Client: The target is a putative bacterial acetyltransferase: MVEHLPKTLATLKEMKQKIDTVSKEQYQEVVEVWEASVRATHHFLKEEDITYFKPLILNTYLDAVTLRCIKDEDQNIVGFLGVAEGNLEMLFIAPKYRGKRIGKTLLDYAINNLGVTKVDVNEQNEQAVGFYKHCGFEVINRSELDSTGKPYPILHMKLKK
The starting minibinder is: MAELVGSRGLGADVAVRILEILLRKAIREGSARALRRVFELYYDAARRSPEVAPAFKRALRREFRRANPELQRLIEEVLREEQ

Co-folded model of the target and the binder:
Amino acid sequence: MVEHLPKTLATLKEMKQKIDTVSKEQYQEVVEVWEASVRATHHFLKEEDITYFKPLILNTYLDAVTLRCIKDEDQNIVGFLGVAEGNLEMLFIAPKYRGKRIGKTLLDYAINNLGVTKVDVNEQNEQAVGFYKHCGFEVINRSELDSTGKPYPILHMKLKK
Amino acid sequence: MAELVGSRGLGADVAVRILEILLRKAIREGSARALRRVFELYYDAARRSPEVAPAFKRALRREFRRANPELQRLIEEVLREEQ
Repeated sequence: MVEHLPKTLATLKEMKQKIDTVSKEQYQEVVEVWEASVRATHHFLKEEDITYFKPLILNTYLDAVTLRCIKDEDQNIVGFLGVAEGNLEMLFIAPKYRGKRIGKTLLDYAINNLGVTKVDVNEQNEQAVGFYKHCGFEVINRSELDSTGKPYPILHMKLKK
Repeated sequence: MAELVGSRGLGADVAVRILEILLRKAIREGSARALRRVFELYYDAARRSPEVAPAFKRALRREFRRANPELQRLIEEVLREEQ
């Protein structure tokens, strides 16, 4: 009896992947996951860029999106997502936990529970484009120029039905 | 990975995206205080990267009709500015 109960609970938790809400007291931890992730994936980033964006994200942007996270066994946030207006705006995984399963788990949650149907991705970010295609998104439009008029094309992707 | 803030570095396009989301939130809330905070962030971003100004002004024009009259007046003041 008791041994079967723990397995059942573990199975239920595994299916939910322990997606949690994010309180304001956790915003600093979330920003640190964001910082670690961008430093690991964008080796040419200038310190001044991080210094500019970090307080913008911490003090205003996190309040403007719906946040969810995944924690490890020690209750540390190891990945998070941010959603606004049916768009996936943020999806960041701590570098030590770069398993594709955490990212897909968060994305599936966003689709099924937060109404996400769209994501915008730089065409040059081939790895991200491939990830979203693998997860059921398709390109529905392309902007040749980014919002500032520079030649960095944006793929507008939408979830297939 | 969704790379809104990290996929191309942390450049002007990303700043404009963040400003657009904050702008729409301020308009939905009908909050002049929130909108003024967005403008403060806009001025800081445009000082850093001048190409932010025309991009954000296009967003202001797109959102204008959704804003209440008080917010429309504040938006008009920004749209009349020459960088």

Consultant: All structures and outcomes here are computed rather than measured, with each effect reflecting how a modelled interface is rated.

Client: What does G6E/S7G/L10G do to the binder?

Consultant: Predicted binding is stronger, and this variant becomes the running best. In the binder's opening loop, E6 packs against the target's F44, while G7 only grazes the target. G10 gives up leucine's contacts with target W34, L45 and F53, and the pose shifts. Flexible glycines may let the loop settle better, but no single substitution can take the credit.

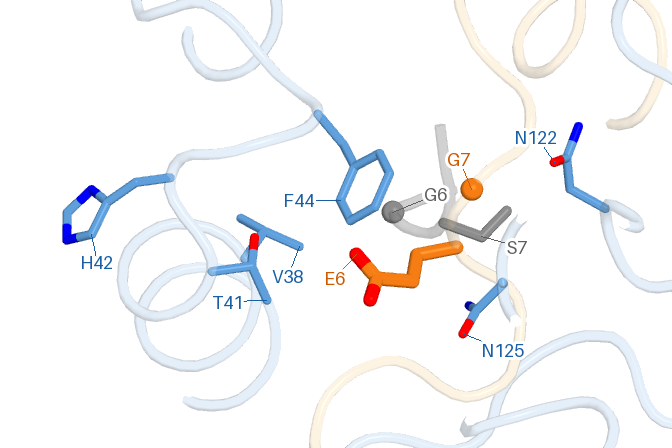
S7G and G6E near target F44, N122 and N125, with old side chains gray, new ones orange and target residues blue. These views use one predicted model apiece and draw its polar contacts as dashes; the text goes by what most predictions agree on, which may be fewer bonds.

Client: And M1S on that design?

Consultant: It underperforms in silico. The binder's first residue goes from brushing target I93, R98 and Q127 to brushing L91 and F92. Such faint contacts do not explain the decline.

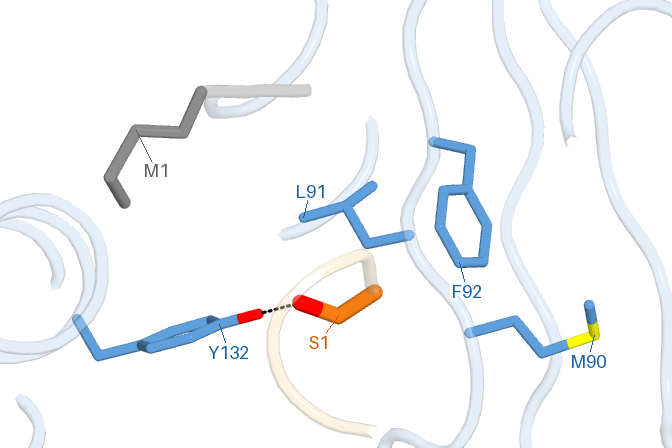
M1S near target L91 and F92, with the old binder laid onto the new pose.

Client: What about D13N in helix 1?

Consultant: Predicted binding is weaker. Asparagine removes a negative charge close to target D146, while still packing there and hydrogen bonding to S147. That looks helpful on paper, so the contacts leave the preference for aspartate unexplained.

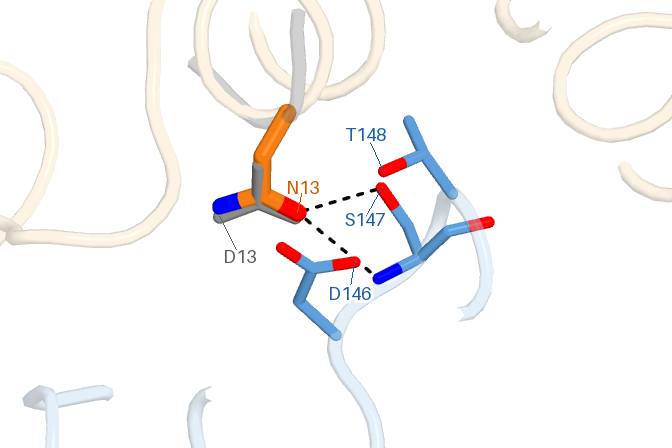
D13N beside target D146, S147 and T148.

Client: How does L4M/G11I/R48I fare?

Consultant: It underperforms badly in silico. I11, at the start of helix 1, gains packing against target L45, D49, Y52 and F53. However, M4 loses the loop's contact with target F131, and I48 in helix 2 cannot keep arginine's salt bridge to target D49. The pose shifts and helix 1 loses contacts farther along, so the local gain may cost the overall fit.

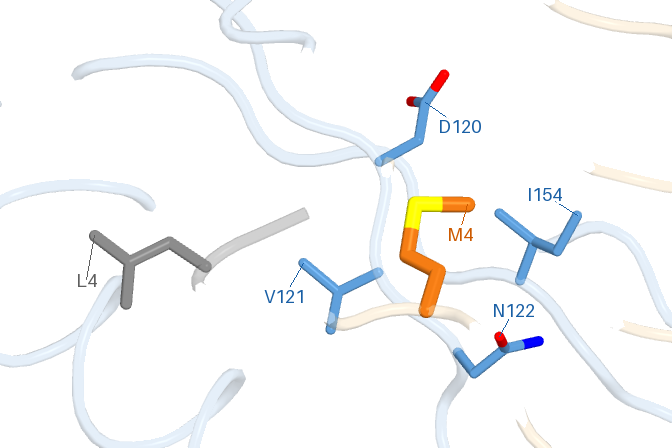
L4M with target D120, V121, N122 and I154, the old binder laid onto the new pose.

Client: What happens with I18V?

Consultant: Predicted binding is much weaker. In helix 1, I18 reaches target F53, L56 and Y61, whereas valine meets T60 and Y61 in a shifted pose. Binder L41 also loses target L56. Isoleucine's extra carbon probably helps fill this hydrophobic patch.

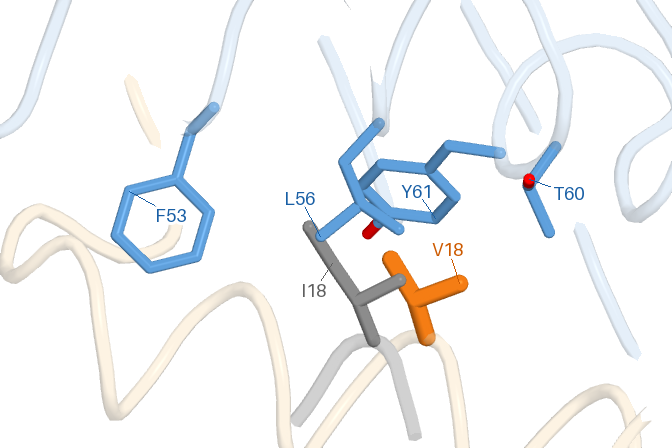
I18V among target F53, L56, T60 and Y61.

Client: And G11P?

Consultant: This variant outperforms the running best in silico and replaces it. Glycine hardly reaches target F53, but proline packs against both it and D49. Binder R8 also gains packing with target D120 and V121, and a salt bridge to D120. Proline suits a helix's first turn, and its rigidity may help position the preceding loop.

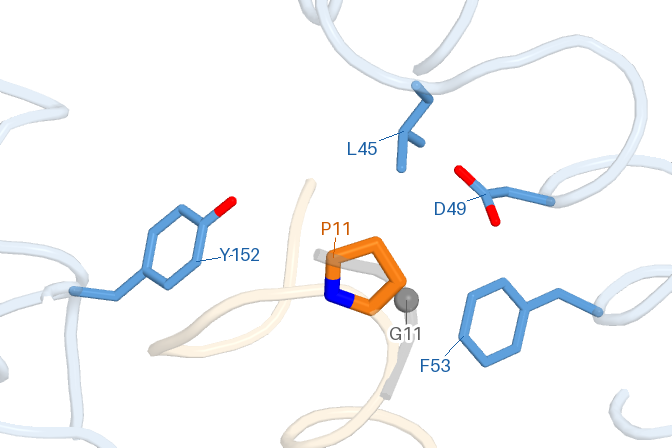
G11P beside target D49 and F53.

Client: With P11 carried forward, what does A45I do?

Consultant: Predicted binding falls sharply. Alanine in helix 2 skims target Y52, and isoleucine adds only a light touch on L56. Meanwhile, binder I18 loses target F53 and binder L22 trades T60 for A64. The branched side chain may disturb how the helices sit.

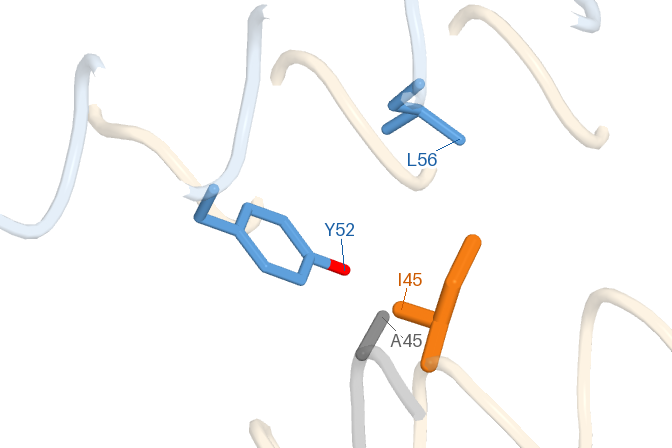
A45I near target Y52 and L56.

Client: What about A15T?

Consultant: Predicted binding is essentially unchanged, so the running best stays. This helix 1 position keeps target Y52 but loses F53, while binder R48 gains a hydrogen bond to the backbone of target E48. The changes may offset each other.

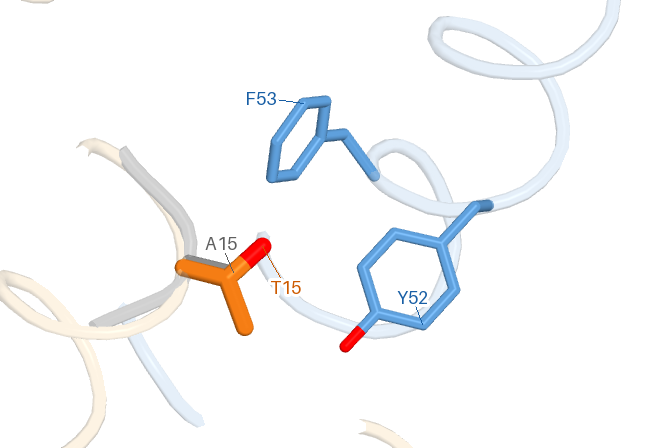
A15T beside target Y52 and F53.

Client: And within L4P/A15T/L22A?

Consultant: The variant performs about level in silico and is not kept. Loop position 4 touches the target only lightly either way, and T15 again keeps just target Y52. A22 loosens helix 1's packing on target T60, while binder K25 picks up D63. Leucine at 22 seems dispensable, at least in this combination.

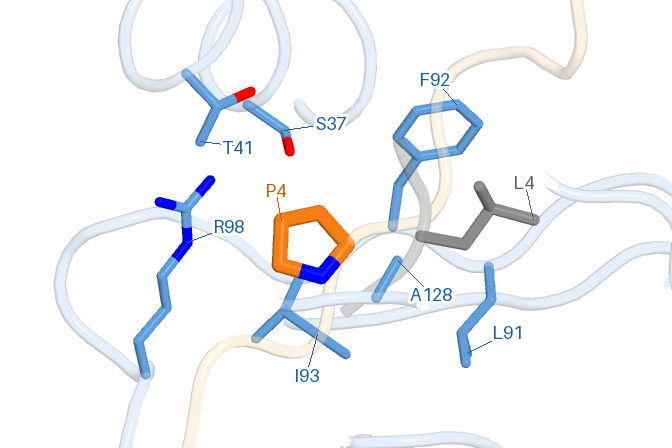
L4P near target L91, F92 and A128.

Client: How does D13L/A15E/A55G do?

Consultant: Predicted binding is far weaker. L13 packs on the target's D146 to T148 loop but cannot keep the hydrogen bonds to S147. E15 hydrogen bonds to target Y52 and loses F53, while G55 in helix 3 remains marginal. The pose shifts, and binder R8 loses its D120 salt bridge. The lost polar contacts may matter, though the substitutions' effects cannot be separated.

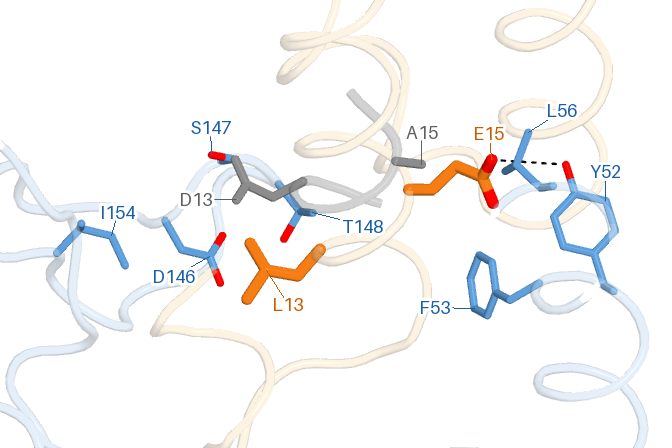
D13L and A15E with target Y52, F53, D146 and S147.

Client: What about R17A/L22Y/A55V?

Consultant: It underperforms severely in silico, and no reliable placement emerges. Alanine cannot make helix 1's salt bridges from R17 to target E89 and D120. The other substitutions add bulk near target T60 and T148. Any of these could be responsible.

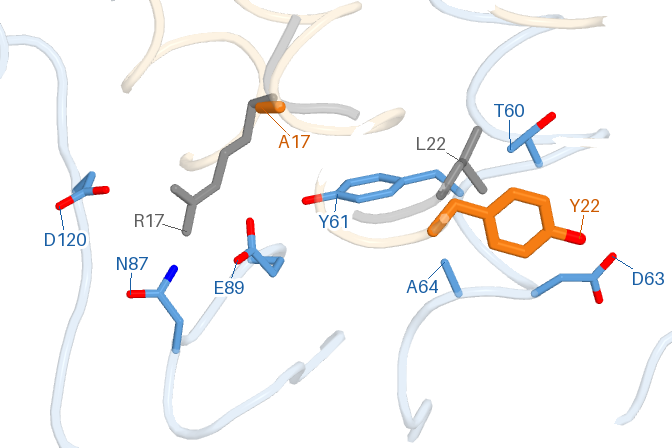
L22Y and R17A with target T60, E89 and D120.

Client: And E6R/R24F/L41M?

Consultant: Predicted binding drops steeply. R6 moves to target E89, giving up glutamate's current packing on H42 and hydrogen bond to N125. F24 in helix 1 still touches target E85 but has no charge for a salt bridge. M41 in helix 2 preserves the contacts with target L56 and T60, making the charge changes the likelier causes.

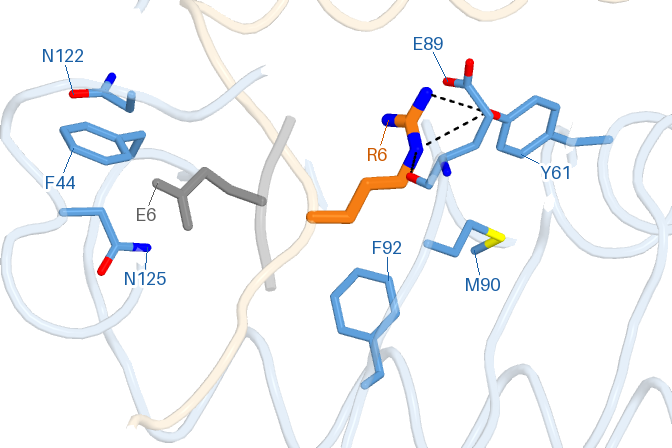
E6R with target F44, E89 and N125.

Client: What does R8K/R17M/A55K give?

Consultant: Much weaker predicted binding, with the binder's position left uncertain. K8 retains a positive charge, but M17 cannot pair with target E89 and D120, and K55 brings a long side chain near S147 and T148. Losing R17 is again a suspect, although position 55 also grows in both variants.

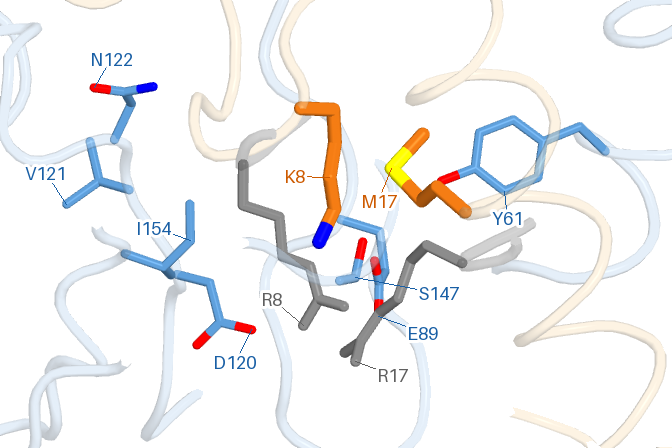
R8K and R17M with target E89, D120, V121 and I154.

Client: How about G10R/I18Q/E51D?

Consultant: It underperforms in silico. R10 gains a salt bridge to target D146 and a hydrogen bond to T148. Yet polar Q18 loses target F53 and L56, the shorter D51 in helix 3 loses its salt bridge to target K150, and binder R8 loses its packing. The thinner hydrophobic contact at 18 echoes I18V and may contribute.

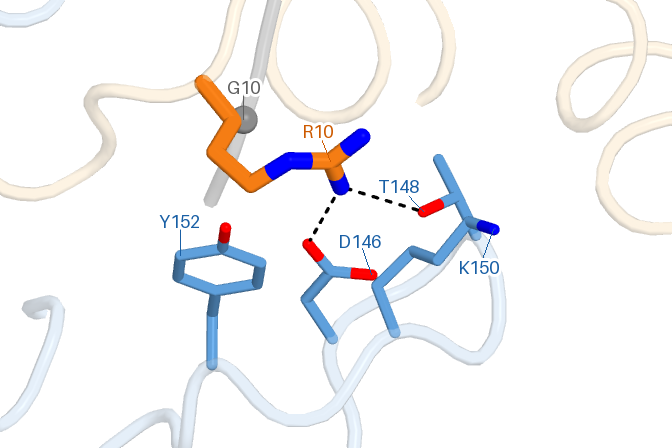
G10R beside target D146, T148, K150 and Y152.

Client: And R66K?

Consultant: Predicted binding holds steady, as might be expected for a conservative swap. Neither side chain at this helix 3 position keeps contact with the target, and the running best stands.

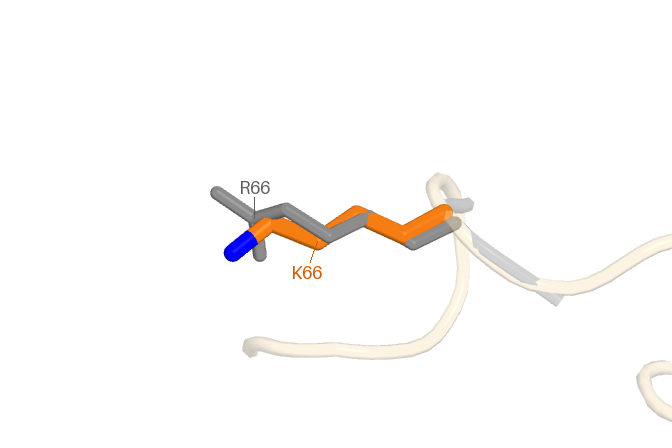
R66K, with no target residue close enough to be drawn.

Client: What does V5H/E6N/A15M do?

Consultant: It roughly matches the running best in silico, without replacing it. H5 hydrogen bonds to the backbones of target L91 and D120 and packs on Y132. N6 trades target H42 and N125 for F92, and M15 trades Y52 for L56 while keeping F53. The opening loop apparently has more than one workable arrangement.

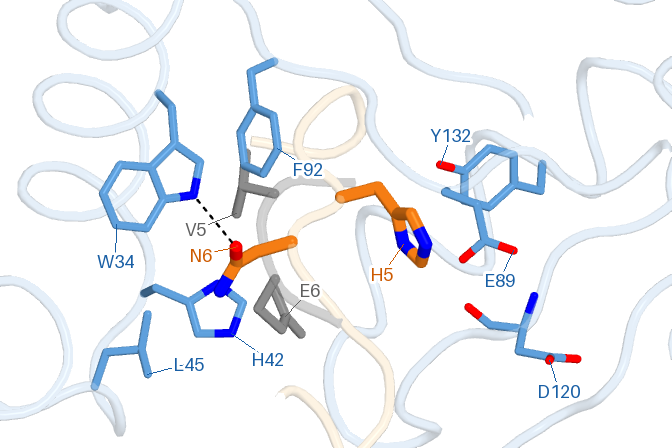
V5H and E6N with target H42, F92, D120 and Y132.

Client: Which design is best overall?

Consultant: The one carrying G6E/S7G/L10G/G11P, which outperforms the start in silico and has a confidently modelled interface: MAELVEGRGGPADVAVRILEILLRKAIREGSARALRRVFELYYDAARRSPEVAPAFKRALRREFRRANPELQRLIEEVLREEQ

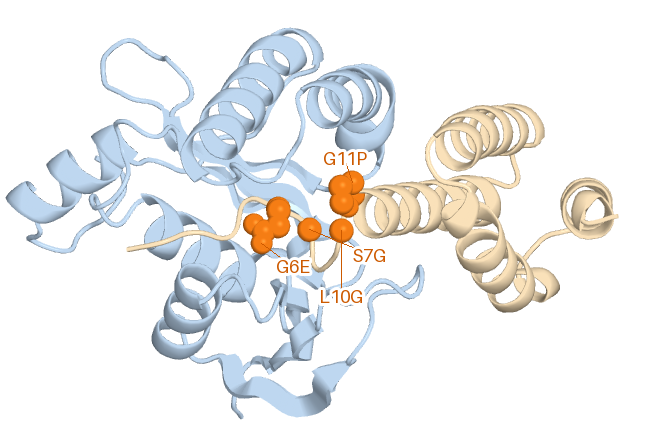
The final complex, with the target pale blue, the binder pale orange and side chains that differ from the start as orange spheres.

Client: So what does this target want from a binder?

Consultant: The predictions favor a hydrophobic center along helix 1, with isoleucine at 18 against target F53, L56 and Y61, supported by binder V14, I21 and L41. They also favor proline at 11 against target D49 and F53, aspartate at 13 by S147, and small alanine at 45.

Around that center, the best model pairs binder R8 with target D120, R17 with E89 and D120, R24 and R28 with E85, R48 with D49, and E51 with K150. These charges look worth keeping, though none is changed alone. Position 15 tolerates threonine and, in combination, methionine, while 66 accepts lysine.

The predictions disfavor shortening I18, putting isoleucine at 45, neutralizing D13, replacing M1 with serine, and combinations that remove salt bridges. New contacts tend not to pay when established ones are lost elsewhere.